Side-chain swaps in a minibinder against a DUF6922 protein

The target was a DUF6922 domain-containing protein from Bacteroidota, possibly one domain of a longer chain.

Target sequence: MHKGSHFIRSINPHLFWDVDISRLDAFRSRRLVIERVFSLGNTDEIRRVLKFYGKEEIIHILTNLNYLDKKTLNFAATLLHVPKEKFKCTIRKQSTPPHWDY

Its site was mostly helical, with a largely nonpolar patch at F75, T78 and L79, several lysines nearby, and loops at G41–N42 and H81–P83. The binder was an 81-residue helical miniprotein.

Starting binder: QKEEEKAAKFIDDFFDDDFDDEFLDFFEKKFGGDKKLKAEVKKAVERLRKAIKDKGVDKSTVRQLFLRLMREIFDALLSED

Structure prediction before any mutation:
Amino acid sequence: MHKGSHFIRSINPHLFWDVDISRLDAFRSRRLVIERVFSLGNTDEIRRVLKFYGKEEIIHILTNLNYLDKKTLNFAATLLHVPKEKFKCTIRKQSTPPHWDY
Amino acid sequence: QKEEEKAAKFIDDFFDDDFDDEFLDFFEKKFGGDKKLKAEVKKAVERLRKAIKDKGVDKSTVRQLFLRLMREIFDALLSED
Repeated sequence: MHKGSHFIRSINPHLFWDVDISRLDAFRSRRLVIERVFSLGNTDEIRRVLKFYGKEEIIHILTNLNYLDKKTLNFAATLLHVPKEKFKCTIRKQSTPPHWDY
Repeated sequence: QKEEEKAAKFIDDFFDDDFDDEFLDFFEKKFGGDKKLKAEVKKAVERLRKAIKDKGVDKSTVRQLFLRLMREIFDALLSED
């Protein structure tokens, strides 16, 4: 838990403008953290999430999101060498993406 | 085999539809501040911006250039420096 607090504090808080930073937890909030860093994070933040969570967990989380912005999807698929059709958000297009109800 | 063809078509659609200046801006924003990568990324992005506007450039060449760049970036992200 303390390692998670240091990790969270190492990420630019501006990525989380819409939530209470004090409530972020590296484990409980990992879906939000990974999505935001891949969507809006810089090189250092991407490196930090890769090292903290590991490539396999990041692939698992990203491929199981119901919604992922198109640019972020293309970036993640090409960076992680995962075919885009493995991403849930491309397979289950019937789902309406949530906007900001995280 | 058929799944490989579907994956290739999905990637082709990305390079036909979504690989544009806005994607390259997004990409450069992520890596433009990295001291080790910024020069290589800047040069590669400039080549890619020209390639997407030049109808004489083979699309498969653009794809290979970008995917190679992404692999180099991934390896650099995981290196111990």

Initially, binder F23, F26, F31 and M70 surrounded target F75, while binder K30 hydrogen-bonded to the target backbone between V37 and T43. All structures and binding effects described here were computed, not measured. Each mutant was built on and compared with the best design so far, called the working design.

1. Within the binder, the F26Y/M70S change decreased the predicted affinity, and the starting design stayed. Y26 still lay against target K71 and F75, but S70 lost methionine's contact with F75 and only grazed T78 and L79. Binder E80 gained a salt bridge to target R47. Serine probably left the nonpolar patch poorly covered, though neither swap was tested alone.

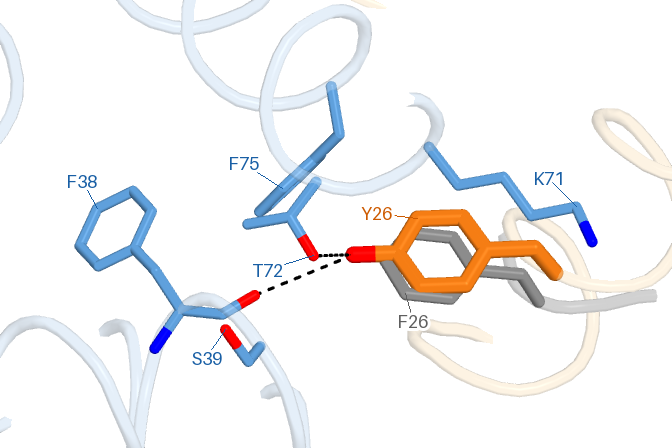
F26Y beside target K71, T72 and F75, with the old side chain gray, the new one orange and target residues blue, as in all close-ups. In every panel, a dashed line is a polar contact in that particular model; only those that persist from model to model count as bonds in the text.

2. Carrying F26M/L78I, the binder was predicted to interact more weakly than the working design, and both swaps were dropped. Binder F26 had rested on target K71 and F75, and the backbone of binder L78 had hydrogen-bonded to target K51. The mutant could not be placed reliably, so the loss of an aromatic ring was only a possible cause.

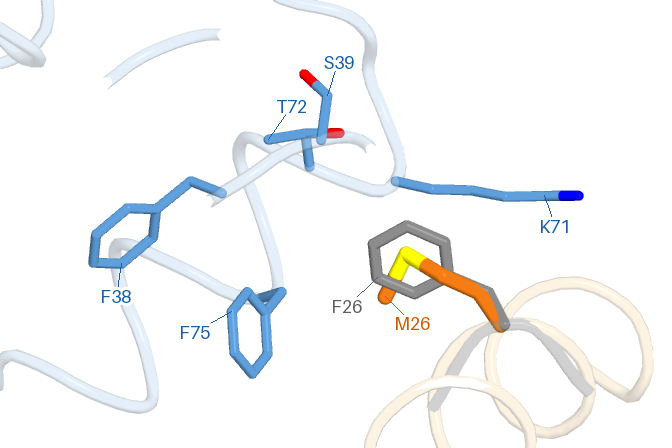
F26M beside target F38, S39, K71, T72 and F75.

3. L67T/S79E was probably indistinguishable from the working design in predicted binding, and was not kept. Binder L67 had touched target T78, whereas threonine made no lasting contact. Binder position 79 went from brushing target K51 to brushing R47. Both positions appeared peripheral.

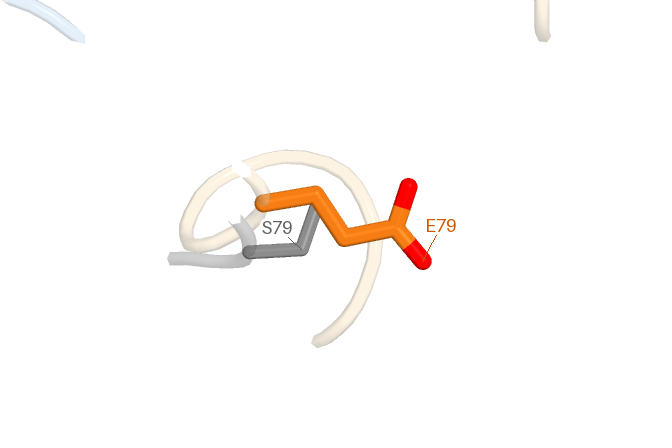
S79E, with no target residue near enough to be drawn.

4. On this prediction, E22W would make binding much weaker, so it was discarded. Binder E22 had only skimmed target K71, and the mutant had no dependable placement. Losing a negative charge near lysine, or adding a bulky ring, might have mattered, but so faint a contact did not explain so large an effect.

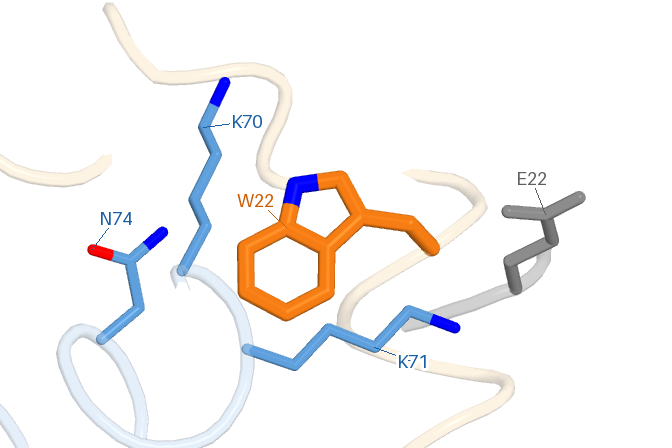
E22W beside target K70, K71 and N74.

5. For predicted binding, F74A/A76M was about neutral, and the working design stood. Binder F74 had reached target L50, K55 and L79, while alanine kept only L79. Binder position 76 stayed at the fringe of target R47. Elsewhere, binder L78 met target K55 and binder D34 hydrogen-bonded to T43, while binder F23 left F75. Such adjustments suggested that the ring at 74 was dispensable.

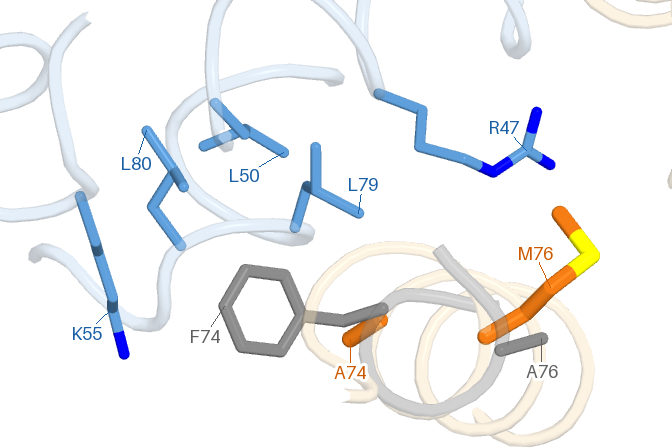
F74A/A76M near target R47, L50, K55, L79 and L80.

6. The predicted affinity of F14L/M70K came out far behind that of the working design, and the pair was rejected. Binder F14 had lain against target N74, and M70 against target F75, T78 and L79. No trustworthy complex emerged. Burying lysine's charge on that patch would plausibly be costly, although the smaller side chain at 14 could also have contributed.

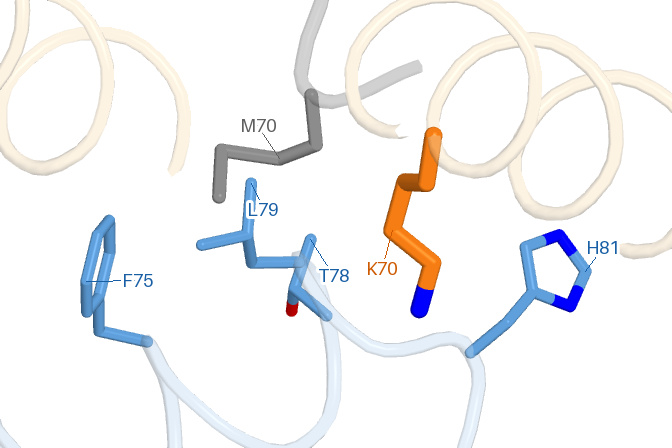
M70K beside target F75, T78, L79 and H81.

7. The A7Y change greatly increased the predicted affinity, and this mutant became the working design. Alanine, in the binder's first helix, had made no persistent contact, whereas tyrosine lay against target H81, V82 and P83. Nearby, binder E3 formed a salt bridge with target K86, and binder K6 met P83 and E85. Flat rings stack well against proline and histidine, so tyrosine probably anchored this end of the helix to the loop.

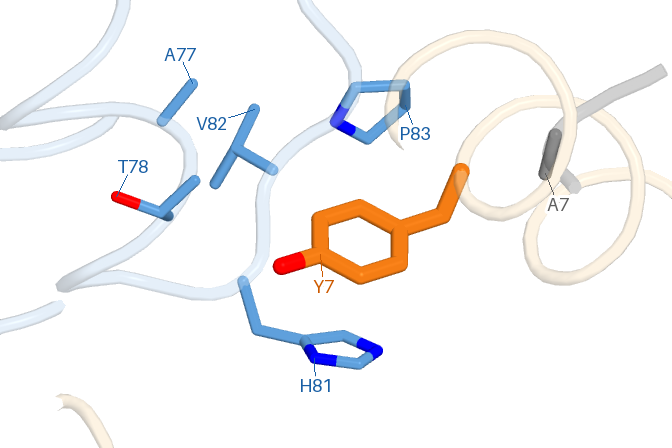
A7Y beside target A77, T78, H81, V82 and P83, with the old binder superimposed on the new pose.

8. With E80D, the binder's modelled interaction roughly matched that of the working design, so E80 remained. Near the binder's C-terminus, glutamate had rested against target R47, and the shorter aspartate instead formed a salt bridge with target K51. Either acid seemed to suit this basic edge.

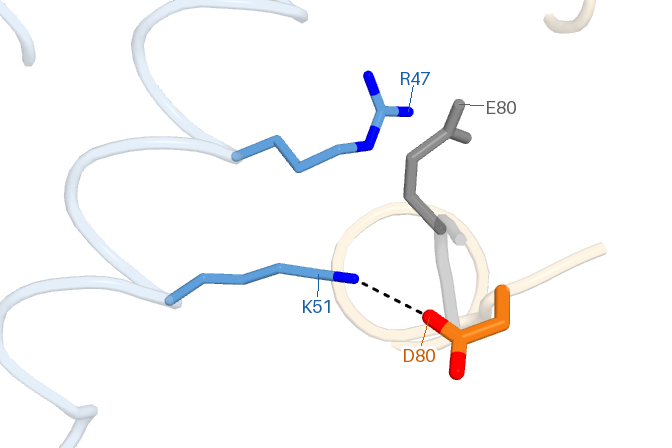
E80D beside target R47 and K51.

9. K6R/F23R was predicted to bind far more loosely than the working design and was set aside. Binder K6 had touched target P83 and formed a salt bridge with E85, whereas arginine hydrogen-bonded to H81. Binder F23 had covered target K71, N74 and F75, but R23 scarcely reached K71. Binder D18 also lost target K70 and N74. A positive charge beside those lysines probably fitted poorly, but the swaps could not be judged separately.

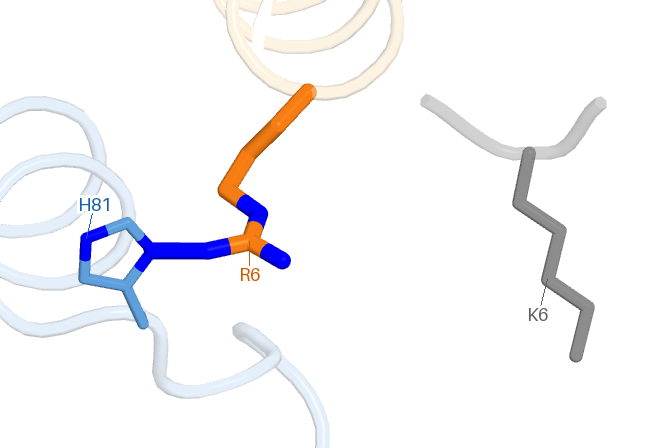
K6R beside target H81, with the old binder superimposed on the new pose.

10. By this prediction, E4Q/D34Y would weaken binding sharply, and neither swap was retained. Binder E4 had no regular partner on the target. D34, in a binder loop, had touched target T43 and formed a salt bridge with R47, despite lying near the like-charged D44. The mutant's position was uncertain, leaving the replacement of that small acid as a plausible but unproven cause.

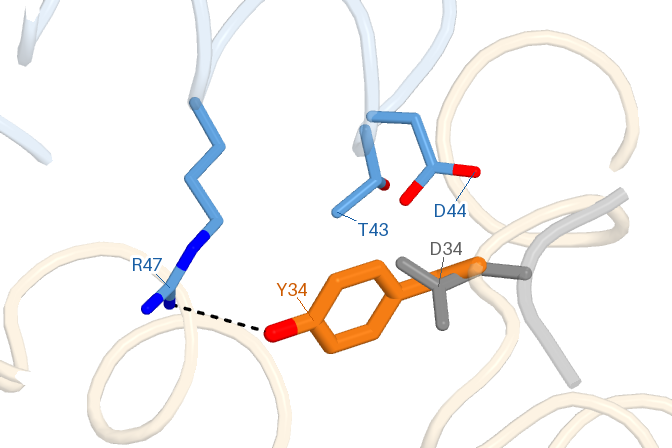
D34Y beside target T43, D44 and R47.

11. For predicted binding, Y7Q was detrimental, so tyrosine stayed. Glutamine gave up target H81 and V82 and only brushed P83. Binder E3 lost its salt bridge to target K86, and binder F10 lost T78. This single swap suggested that the loop favored a broad ring over a flexible polar chain.

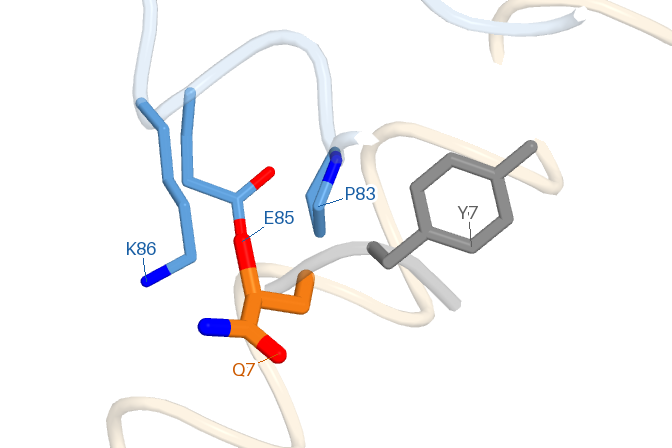
Y7Q near target P83, E85 and K86, with the old binder superimposed on the new pose.

12. Set against the working design, F14G/F26S came out far behind in predicted affinity and was abandoned. Binder F14 had covered target N74 and T78, and F26 had covered target K71, T72 and F75. The mutant found no convincing fit. Removing both rings presumably stripped away much nonpolar surface, and glycine may also have destabilized the first helix.

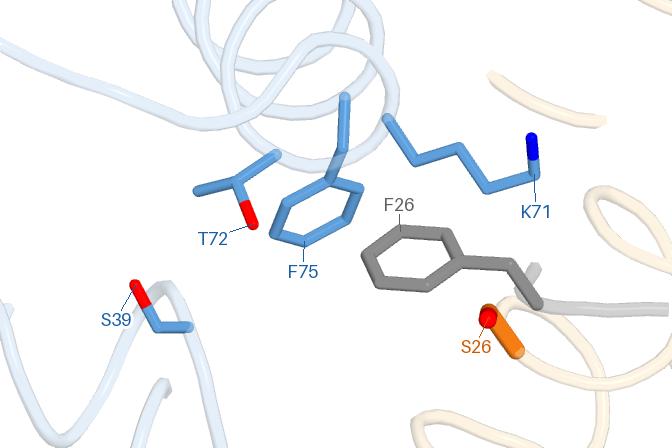
F26S beside target S39, K71, T72 and F75.

13. The E4N/F23Y change lowered the predicted affinity and was not adopted. Binder position 4 remained out of steady contact. Y23 kept target K71 but lost N74 and F75, perhaps because its hydroxyl was hard to accommodate. The first helix also changed partners: binder K6 moved from target P83 and E85 to H81, and binder E3 parted from K86.

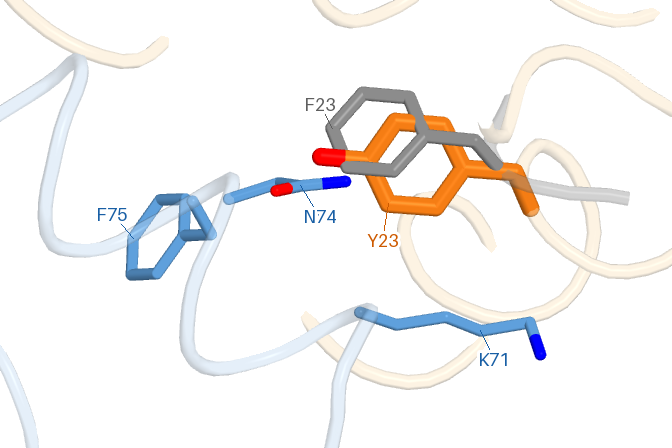
F23Y beside target K71, N74 and F75.

14. Carrying Y7L/K30I, the binder formed a much weaker predicted interaction, leaving the working design unchanged. Binder Y7 had lain along the target's H81–P83 loop. Binder K30 had touched target F75 and hydrogen-bonded to the backbone of F38, G41 and T43. No reliable arrangement was obtained. Leucine lacks a ring and isoleucine lacks lysine's amino group, so either swap could have removed an anchor.

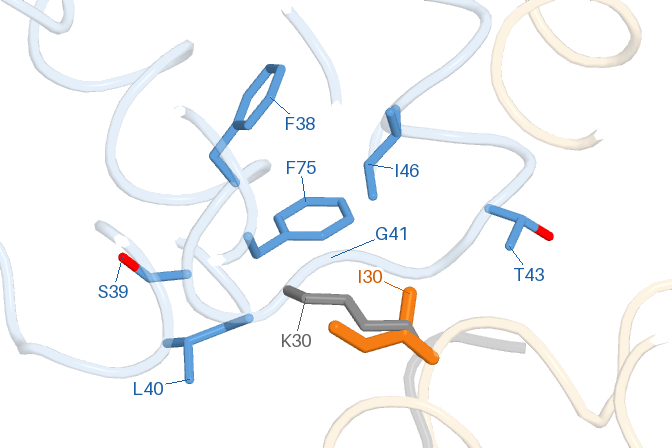
K30I beside target F38, S39, L40, G41, T43, I46 and F75.

15. K30N/F74E was probably far looser than the working design in modelled binding, and was dropped. Binder N30 only skirted target F38–T43, without lysine's hydrogen bonds. Binder E74 exchanged contacts with target L50, L79 and L80 for a salt bridge to K55, and binder D34 lost its bridge to R47. Since alanine had been tolerated at 74 in mutant 5, the shortened side chain at 30 was a likely cause, though an acid among leucines might also have hurt.

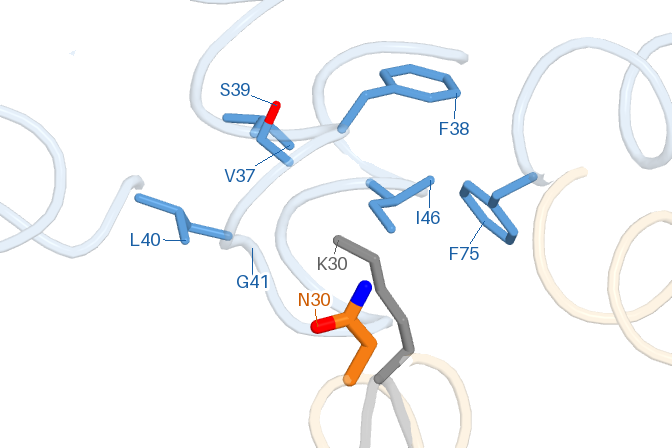
K30N beside target V37, F38, S39, L40, G41, I46 and F75.

16. On this prediction, F26H would make binding weaker, so phenylalanine remained. Histidine held on to target K71 but lost T72 and F75. This isolated swap suggested that binder position 26 needed a full-sized nonpolar ring, consistent with the earlier mutants carrying tyrosine, methionine or serine there.

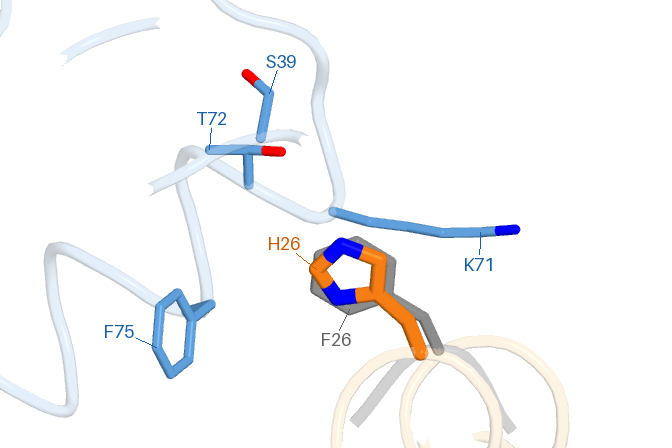
F26H beside target S39, K71, T72 and F75.

17. For predicted binding, F10S/F74L was beneficial, and both swaps entered the working design. Binder S10 gave up phenylalanine's contacts with target A77 and T78, kept P83 and K84, and hydrogen-bonded to the K84 backbone. Binder L74 kept only target L79. Meanwhile, binder F31, L67 and L78 gained target I46, T78 and L50, respectively. Smaller side chains may have let the helices settle better, but neither swap could be credited alone.

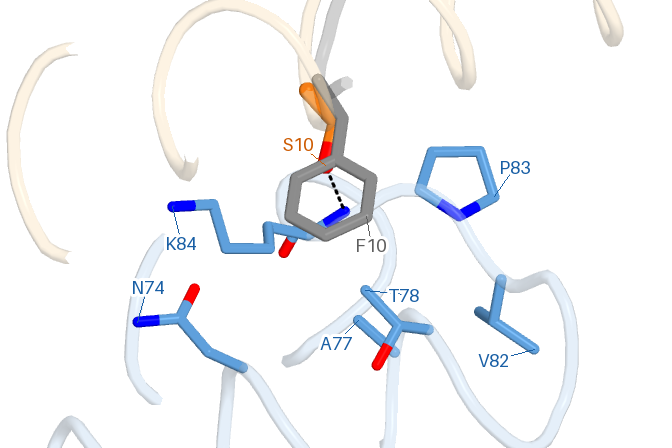
F10S beside target N74, A77, T78, V82, P83 and K84.

18. The predicted affinity of E3D/Y7W came out ahead of that of the working design, and both swaps were kept. Binder D3 preserved the salt bridge to target K86. W7 retained target H81, V82 and P83, added T78, and hydrogen-bonded to the A77 backbone, as an indole NH can. Binder E4 and I11 gained target H81 and T78, respectively, although some neighboring contacts were lost, including a bridge from binder D18 to target K84. The new contacts pointed to tryptophan, but it was not tested alone.

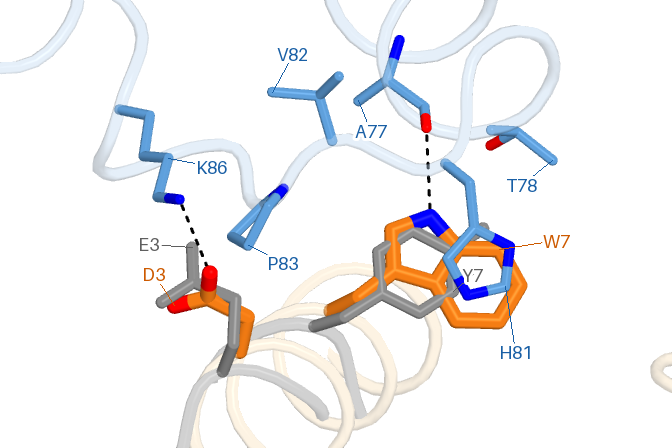
Y7W/E3D near target A77, T78, H81, V82, P83 and K86.

The best design overall was mutant 18, carrying E3D/A7W/F10S/F74L relative to the start. It was predicted to bind far better than the starting binder, with a confidently modelled interface.

Final binder: QKDEEKWAKSIDDFFDDDFDDEFLDFFEKKFGGDKKLKAEVKKAVERLRKAIKDKGVDKSTVRQLFLRLMREILDALLSED

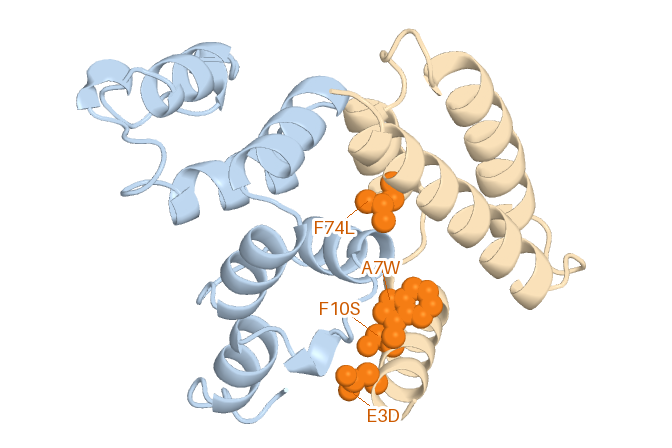
The whole final complex, with the target pale blue, the binder pale orange and side chains that differ from the start as orange spheres.

For this target, the predictions favored a large aromatic side chain at binder position 7, against the H81–P83 loop. They also favored keeping nonpolar cover over target F75, T78 and L79, supplied by binder F23, F26 and M70, with F14 alongside at target N74. Binder K30 appeared to suit the target backbone around F38–T43. The evidence was most direct at positions 7 and 26, which were varied singly.

Around this core, the favored design had an acid at binder position 3 facing target K86, lysine at 6 facing E85, and serine at 10 together with leucine at 74. Binder positions 67, 76, 79 and 80 tolerated the swaps tried. The predictions argued against glutamine at 7, histidine at 26 and tryptophan at 22. Less certainly, because these swaps came in pairs, they also disfavored polar or charged residues at 23 and 70, smaller ones at 14, and replacement of K30 or D34.